# Side-chain changes in a helical minibinder against a Tad2 family protein

## The target and its site

The target is a Thoeris anti-defense protein of the Tad2 family from Eubacteriales, and the sequence used may be a single domain of it.

Target sequence: MLFREAFELMKQGKKLKLPSWAGYWYWSKDKQTIIMHTKDGVDMDIRETQIPDYTFSNIASDEWVLADDQNCPELGGEATFGFGDAYKFLERGLRVTKKSWHKAGMFLTMQRPDEHSKMTAPYVYITIDRDYRVPWHPSQADMSEKDWVLYEEE

The site combines helical residues (F3, R4, F7, E8, K11, P52, D53, T55, F56, S57, I59 and A60), strand residues (W27, Q32, T33 and I34) and a loop running from I46 to T49. It presents aromatic and aliphatic surface alongside charges of both signs. The binder is a 65-residue miniprotein that meets it with two helices.

Starting binder sequence: MSEEEKLEEYFREVERWVEAYRRAEAQILKDAEESDDEEETLEKLKLLKEIFVAAAKRLHRKYFQ

This is the structural model for those sequences.
């Protein structure tokens, strides 16, 4: 949504964020201003920003969404990222998934070959319901969408 | 003017500046399709960014000094 709509929702007591943020913005009726709740858990008055050009660029975004305990780390949720970042996490030995994959227990892992492997190069595979593992390759949608999250065992 | 009214006016001015920036950026990128001079295109984009940063700082001072 545009910032104009996000601002009206803030005045109604909602918390708003850009999709990649750990933090959120909200309206303080007491101070009559927007409070920026940062990724470090610090509340700051938007009028006192140390980086007005960055604040300006955020206001200009059309990607504003409601912040909640599903999408916002500072509310106990998870931030989403694009496939480029997902692949970097895979290369580092982390596992990735999508929110839509949770019901099927699906996640990606990068297999790195060792002395016992027949494969000589790394490859990505998908695990389904912890029992089934197959080589995986991205669709066009997988590469273009920003719906990736880290996979954490419950 | 109330603090809320100042914020609303500030946001309207921010919106106008962003629209002008996007139009200027789009024109630079369109002109680059007809030119082989990548260095000139990069210089124009850098200058446009500097103008945007200066405008952001000036506008912030105007409303929240």

All structures and binding outcomes described here come from computation, and none is measured. Each variant is built on the best design so far and compared with it.

## Helix 2 at the target's loop

The variant H60->M leaves computed binding about the same and is not kept. The binder's H60, in helix 2, donates or accepts a hydrogen bond at the backbone of target R47 and rests against T49 and P52. Methionine gives up that bond and the P52 contact but lies against R47 and T49. Nonpolar contact with the loop may make up for what is lost.

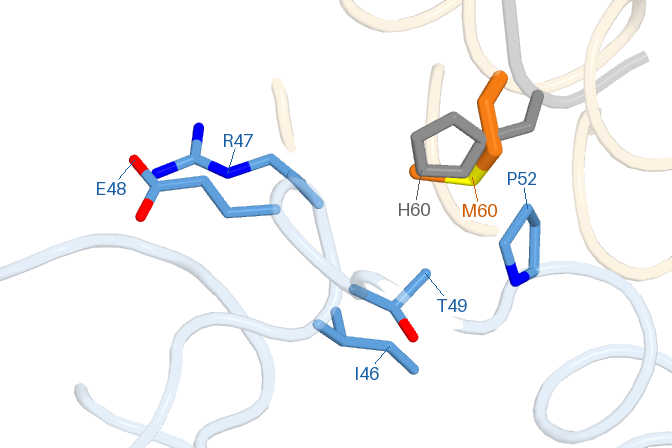
H60->M beside target R47, T49 and P52, with the old side chain in gray, the new one in orange and target residues in blue. Here and below, any dashes link polar atoms that lie close in one sampled model; the text follows the consensus of the predictions, so the two can differ.

## The middle of helix 1

With F11->W/E15->D, the modelled interaction gets much weaker, and the pair is discarded. Beforehand, binder F11 sits among target F3, F7, I34 and I59, while binder E15 forms a salt bridge with target R4. The variant cannot be placed reliably on the target, so its new contacts are unknown. Tryptophan may be too large for the hydrophobic pocket, and aspartate has less reach than glutamate, but this variant cannot separate the two effects.

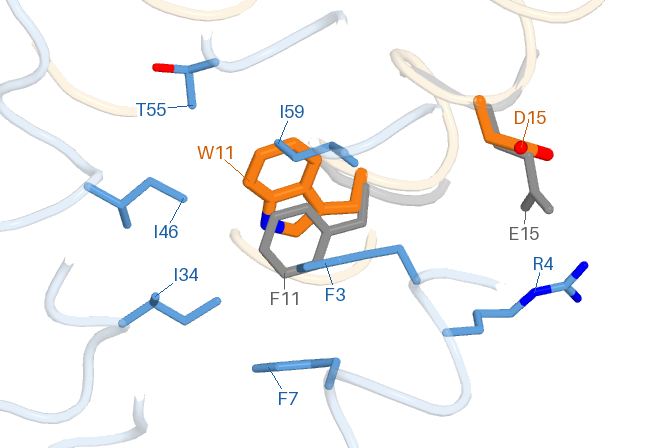
F11->W/E15->D laid onto the earlier design's pose, near target F3, R4, F7, I34 and I59.

A20->E makes no appreciable difference to predicted binding and is not carried forward. Neither alanine nor glutamate at this helix 1 position makes steady contact with the target, which probably explains why the added charge is tolerated.

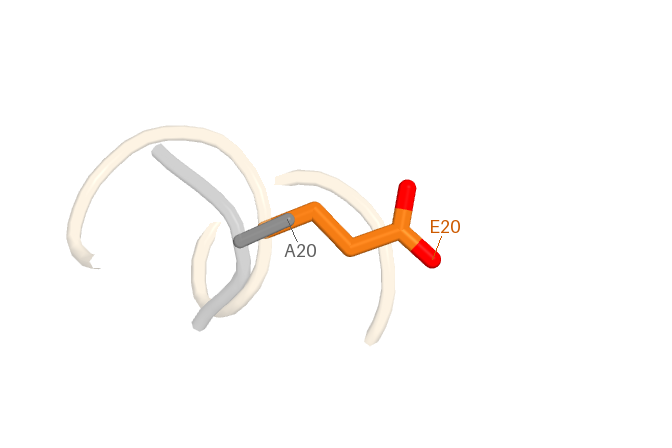
A20->E, with no target residue close enough to be drawn.

## Helix 2 at target F56

L59->I is predicted to improve binding and becomes part of the best design so far. Both side chains touch target F56 from helix 2. Elsewhere, binder F52 gains contact with target D53, and binder H60 trades contact with T49 for contact with R47. Isoleucine has the same size as leucine but branches closer to the backbone, so the gain may come from a small adjustment in how the helix is seated.

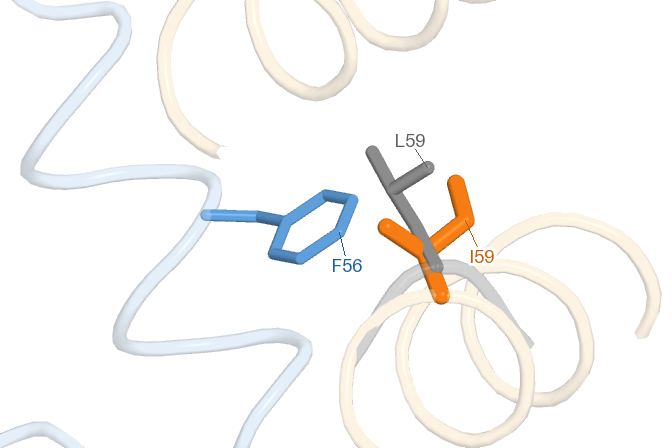
L59->I next to target F56.

## The N-terminal half of helix 1

The variant E3->P/E8->R scores above the best design so far, and both changes are kept. At binder position 3, a salt bridge with target R47 gives way to a proline resting against Q32. Proline is generally well accommodated in the first turn of a helix. At binder position 8, glutamate pairs with target K11 but lies close to the target's own E8. Arginine reverses this arrangement, pairing with target E8 while lying near K11, and it preserves the contact with F7. Each residue thus meets both an opposite and a like charge, and the gain cannot be assigned to either change alone.

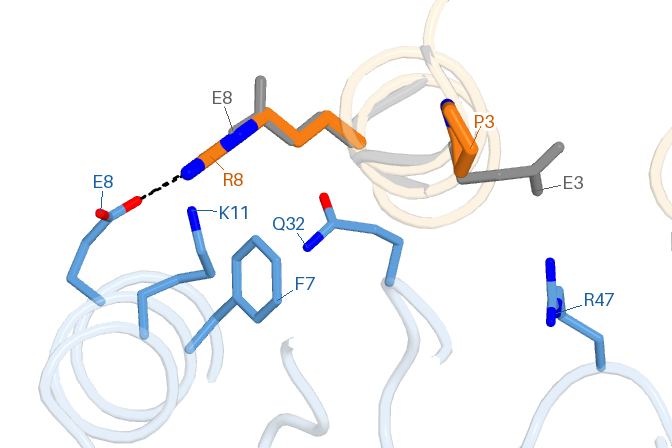
E3->P/E8->R with target F7, E8, K11, Q32 and R47.

F11->W/V18->E sends computed binding sharply down and is dropped. Binder F11 loses its defined place among target F3, F7, I34 and I59, as does V18 against F56 and A60, because the variant has no dependable docking arrangement. Glutamate would bring a charge onto nonpolar surface, and tryptophan could crowd the pocket. Both variants containing W11 fare very poorly, which casts suspicion on it, although it is never tested alone.

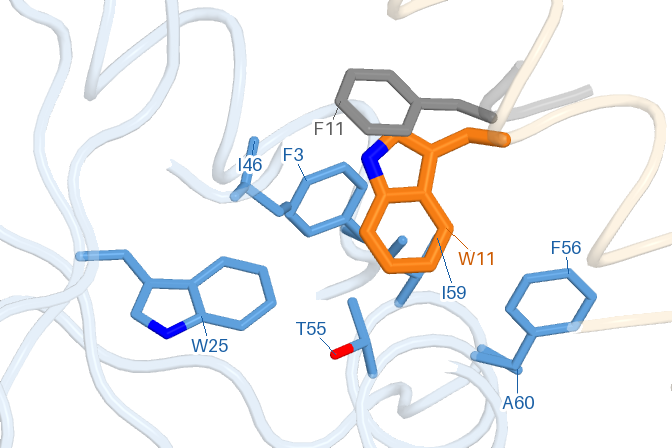
F11->W from the F11->W/V18->E variant, laid onto the earlier design's pose near target F3, F56, I59 and A60.

L7->D is predicted to impair binding severely and is not retained. Binder L7 lies against W27 and T33 on the target's strands, whereas the aspartate variant yields no trustworthy placement. The likely cause is that a short, charged side chain cannot cover the tryptophan's nonpolar surface and is costly to remove from water.

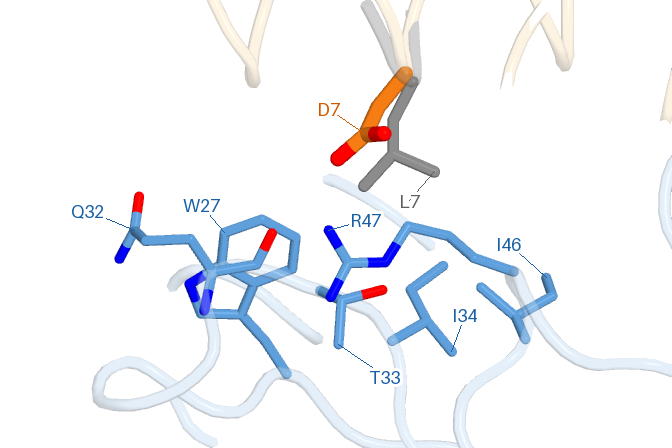
L7->D laid onto the earlier design's pose, near target W27, Q32, T33 and I34.

## Charged positions along the interface

E15->D on its own leaves the modelled interaction essentially unchanged, so glutamate stays. In the best design so far, binder E15 only grazes target R4, and aspartate makes similarly marginal contact with R4 and I59. Binder V18 loses contact with F56, and H60 shifts its packing from R47 to T49, without evident cost. The result points toward tryptophan as the problem in F11->W/E15->D, though that pair was made on an earlier design.

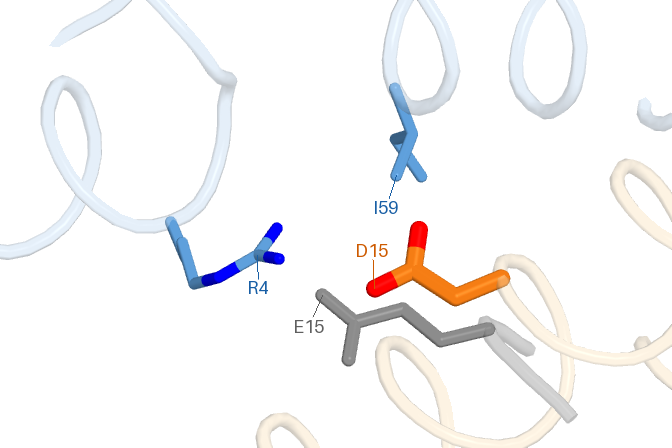
E15->D near target R4 and I59.

The modelled interaction gets weaker with E4->I/K57->T, and neither change is kept. Binder E4, in helix 1, lies against target W27 and K11 and forms a salt bridge with the lysine. Isoleucine retains only the W27 contact. In helix 2, lysine and threonine at position 57 both just brush target P52. The lost salt bridge is the more visible explanation, but threonine is also less favorable in a helix and may contribute.

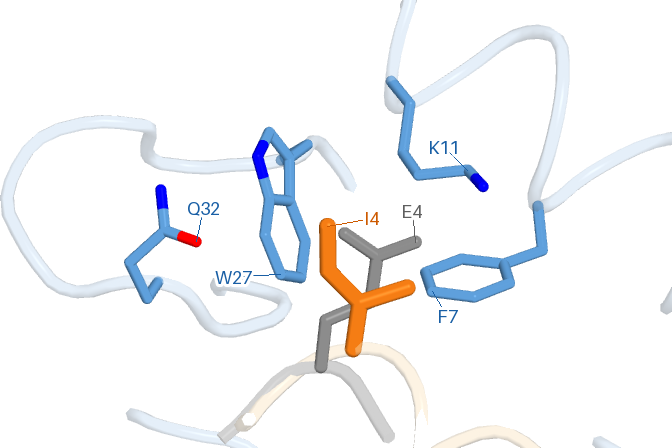
E4->I from the E4->I/K57->T variant, with target F7, K11, W27 and Q32.

## The two ends of the binder

F64->M scores below the best design so far and is set aside. Binder F64, at the end of helix 2, lies against target R47, and methionine does too, so the contacts alone do not explain the decline. An aromatic ring offers arginine a flat face and a possible cation–π interaction, which a flexible methionine cannot reproduce.

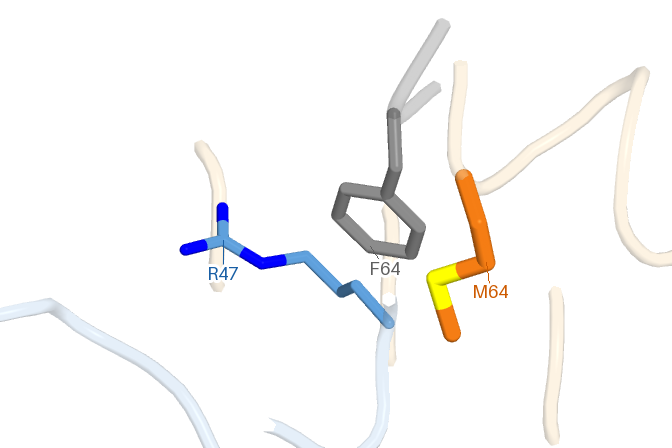
F64->M beside target R47.

With P3->Y, computed binding goes down, and proline remains. Tyrosine keeps proline's contact with target Q32, extends to T33 and R47, and forms a hydrogen bond with T33. Its neighbors shift, however: binder E4 loses W27, and L7 loses T33 while gaining F7. The large ring may displace the start of helix 1 from a better fit, an example of a residue adding contacts while the design as a whole suffers.

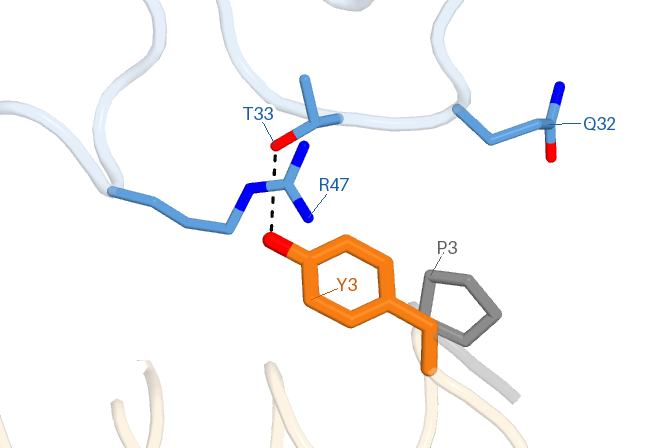
P3->Y with target Q32, T33 and R47.

## Binder position 15 and the target's R47

E15->Q has no clear effect on predicted binding and is not adopted. Glutamine replaces the faint contact with target R4 with a hydrogen bond to the backbone of target I59. The new bond brings no evident advantage, perhaps because water can satisfy the same groups.

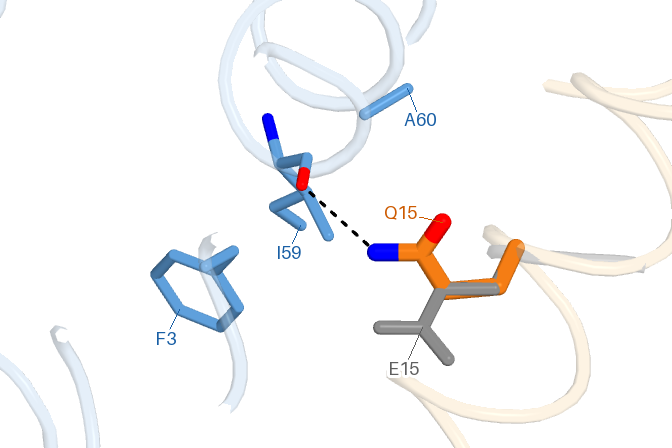
E15->Q near target F3, I59 and A60, with the old binder laid onto the new pose.

Computed binding also holds level with E15->K, and E15 again stays. Lysine makes no steady contact with the target, where glutamate lightly touches R4. Since even a charge reversal is tolerated, this helix 1 position appears to contribute little to the present interface.

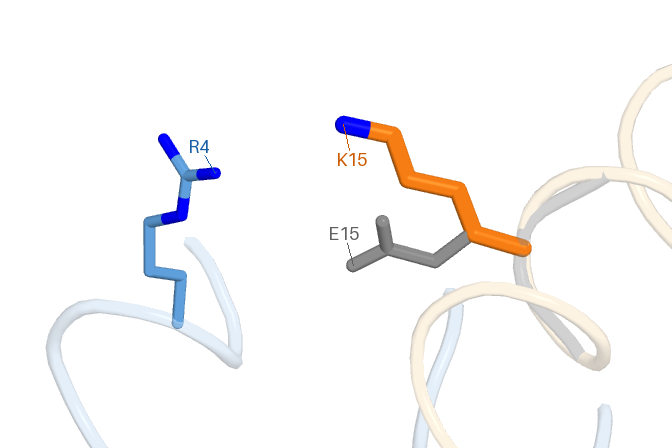
E15->K near target R4.

F64->Q makes the modelled interaction far weaker and is discarded. The ring's contact with target R47 is reduced to a glancing approach to R47 and E48, while binder H60 picks up T49. A polar amide seems a poor substitute for the broad aromatic surface at the end of helix 2.

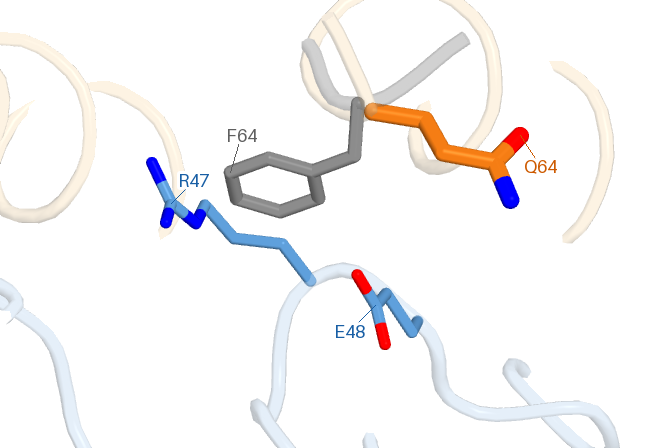
F64->Q near target R47 and E48, with the old binder laid onto the new pose.

The combination E15->Q/F64->M scores far below the best design so far and is not kept. As in the single variants, binder Q15 bonds to the backbone of target I59, and M64 lies against R47. Methionine is the likelier liability because it lowers predicted binding by itself, whereas glutamine alone is neutral. The contacts do not show why the pair does worse than that would suggest.

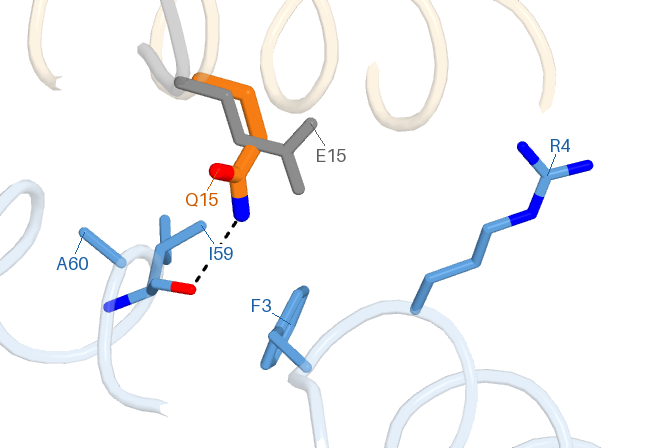
E15->Q from the E15->Q/F64->M variant, with target F3, R4, I59 and A60.

F64->I is predicted to impair binding greatly, so phenylalanine is retained. Isoleucine still touches target R47, but its compact, branched shape offers no flat face. Together with methionine and glutamine, it suggests that this position depends on the aromatic ring and that hydrophobicity alone is insufficient.

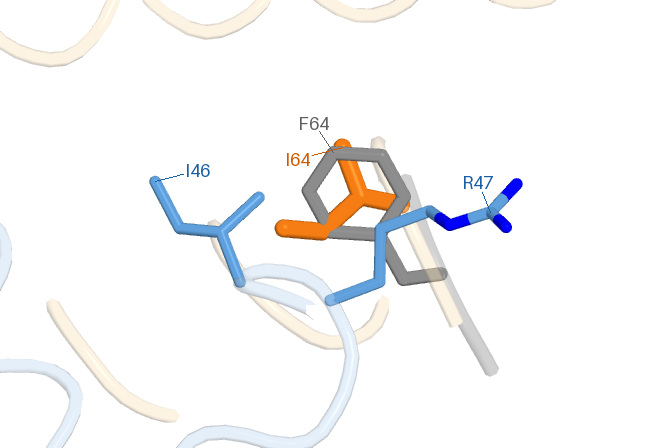
F64->I beside target I46 and R47.

## Helix contacts with target K11 and F56

With E4->N, computed binding falls steeply, and the change is dropped. Asparagine forms a hydrogen bond with target Q32 but gives up glutamate's salt bridge with K11 and its contact with K11 and W27. The effects spread across the binder: P3 loses Q32, V18 loses F56 and F52 loses D53, while H60 gains T49. Both replacements tried at position 4 lose K11, supporting the inference that a long acidic side chain helps hold helix 1 in place.

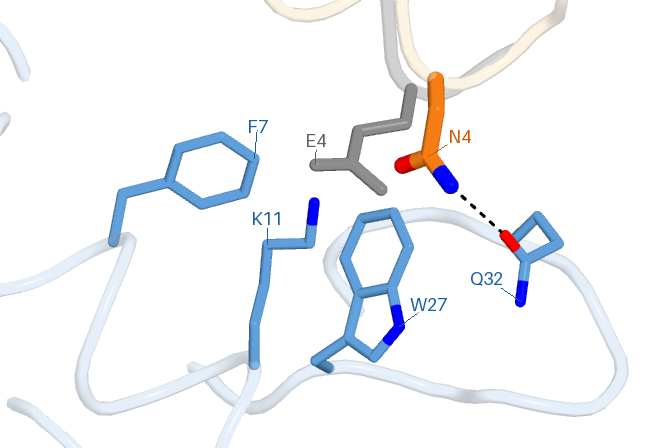
E4->N with target F7, K11, W27 and Q32.

I59->L, which restores the starting residue in helix 2, weakens the modelled interaction, and isoleucine stays. Leucine still touches target F56, but binder V18 loses that contact and H60 moves its packing from R47 to T49. The same shifts occur harmlessly with E15->D, so they do not by themselves explain the decline. The preference for isoleucine nevertheless appears in both directions and may reflect a subtle difference in fit.

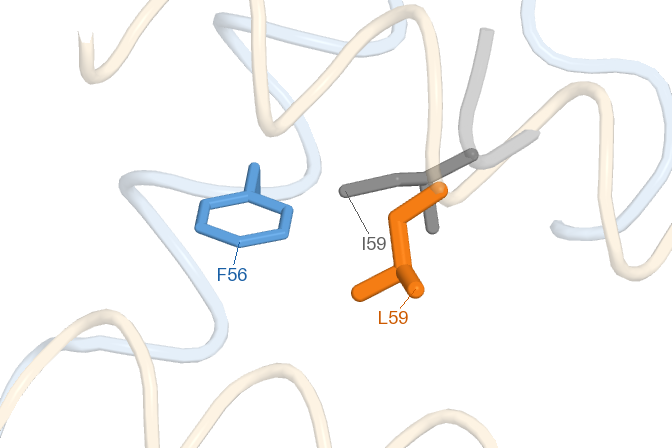
I59->L next to target F56.

V14->A is predicted to improve binding greatly and is kept. Alanine in helix 1 maintains both of valine's contacts, with target F56 and I59. In addition, binder W17 regains the contact with F56 that it has in the starting design, and binder K57 settles against P52. The smaller side chain may let the helices approach the target more closely, and alanine also favors helical structure more than valine does.

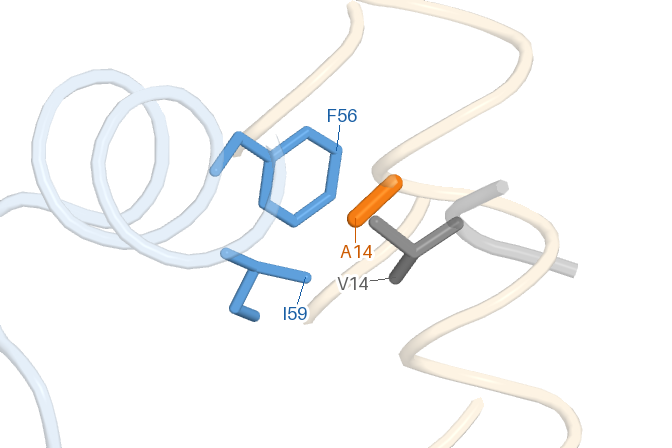
V14->A with target F56 and I59.

## The resulting design

The best design overall carries E3->P/E8->R/V14->A/L59->I. It scores far above the starting design in predicted binding, and its interface is modelled with confidence.

Final binder sequence: MSPEEKLREYFREAERWVEAYRRAEAQILKDAEESDDEEETLEKLKLLKEIFVAAAKRIHRKYFQ

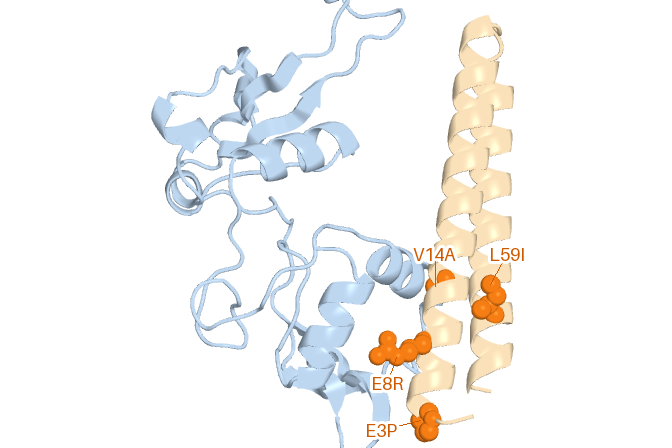
The whole final complex, with the target in pale blue, the binder in pale orange and the side chains that differ from the start as orange spheres.

## What the target wants from a binder

The predictions favor a closely fitted nonpolar center. Target F56 is surrounded by binder Y10, A14, W17, V18, F52, A56 and I59, with alanine preferred to valine at position 14 and isoleucine to leucine at position 59. Binder F11 occupies the pocket formed by target F3, F7, I34 and I59, and binder L7 covers W27 and T33. Aspartate at position 7 is strongly disfavored. Tryptophan at 11 and glutamate at 18 are also best avoided, though the evidence comes only from paired changes.

At the edges, the predictions favor glutamate at binder position 4, reaching target K11 and W27, and phenylalanine at position 64, lying against target R47. Shorter or uncharged replacements at 4 and nonaromatic ones at 64 fare poorly. P3 and R8 are favored as a pair, and a bulky tyrosine at position 3 is not. Binder position 15 accepts acidic, neutral and basic polar residues, position 20 accepts glutamate, and position 60 accepts methionine. Throughout, computed binding appears to depend more on side-chain size and shape at the closely packed positions than on added hydrogen bonds.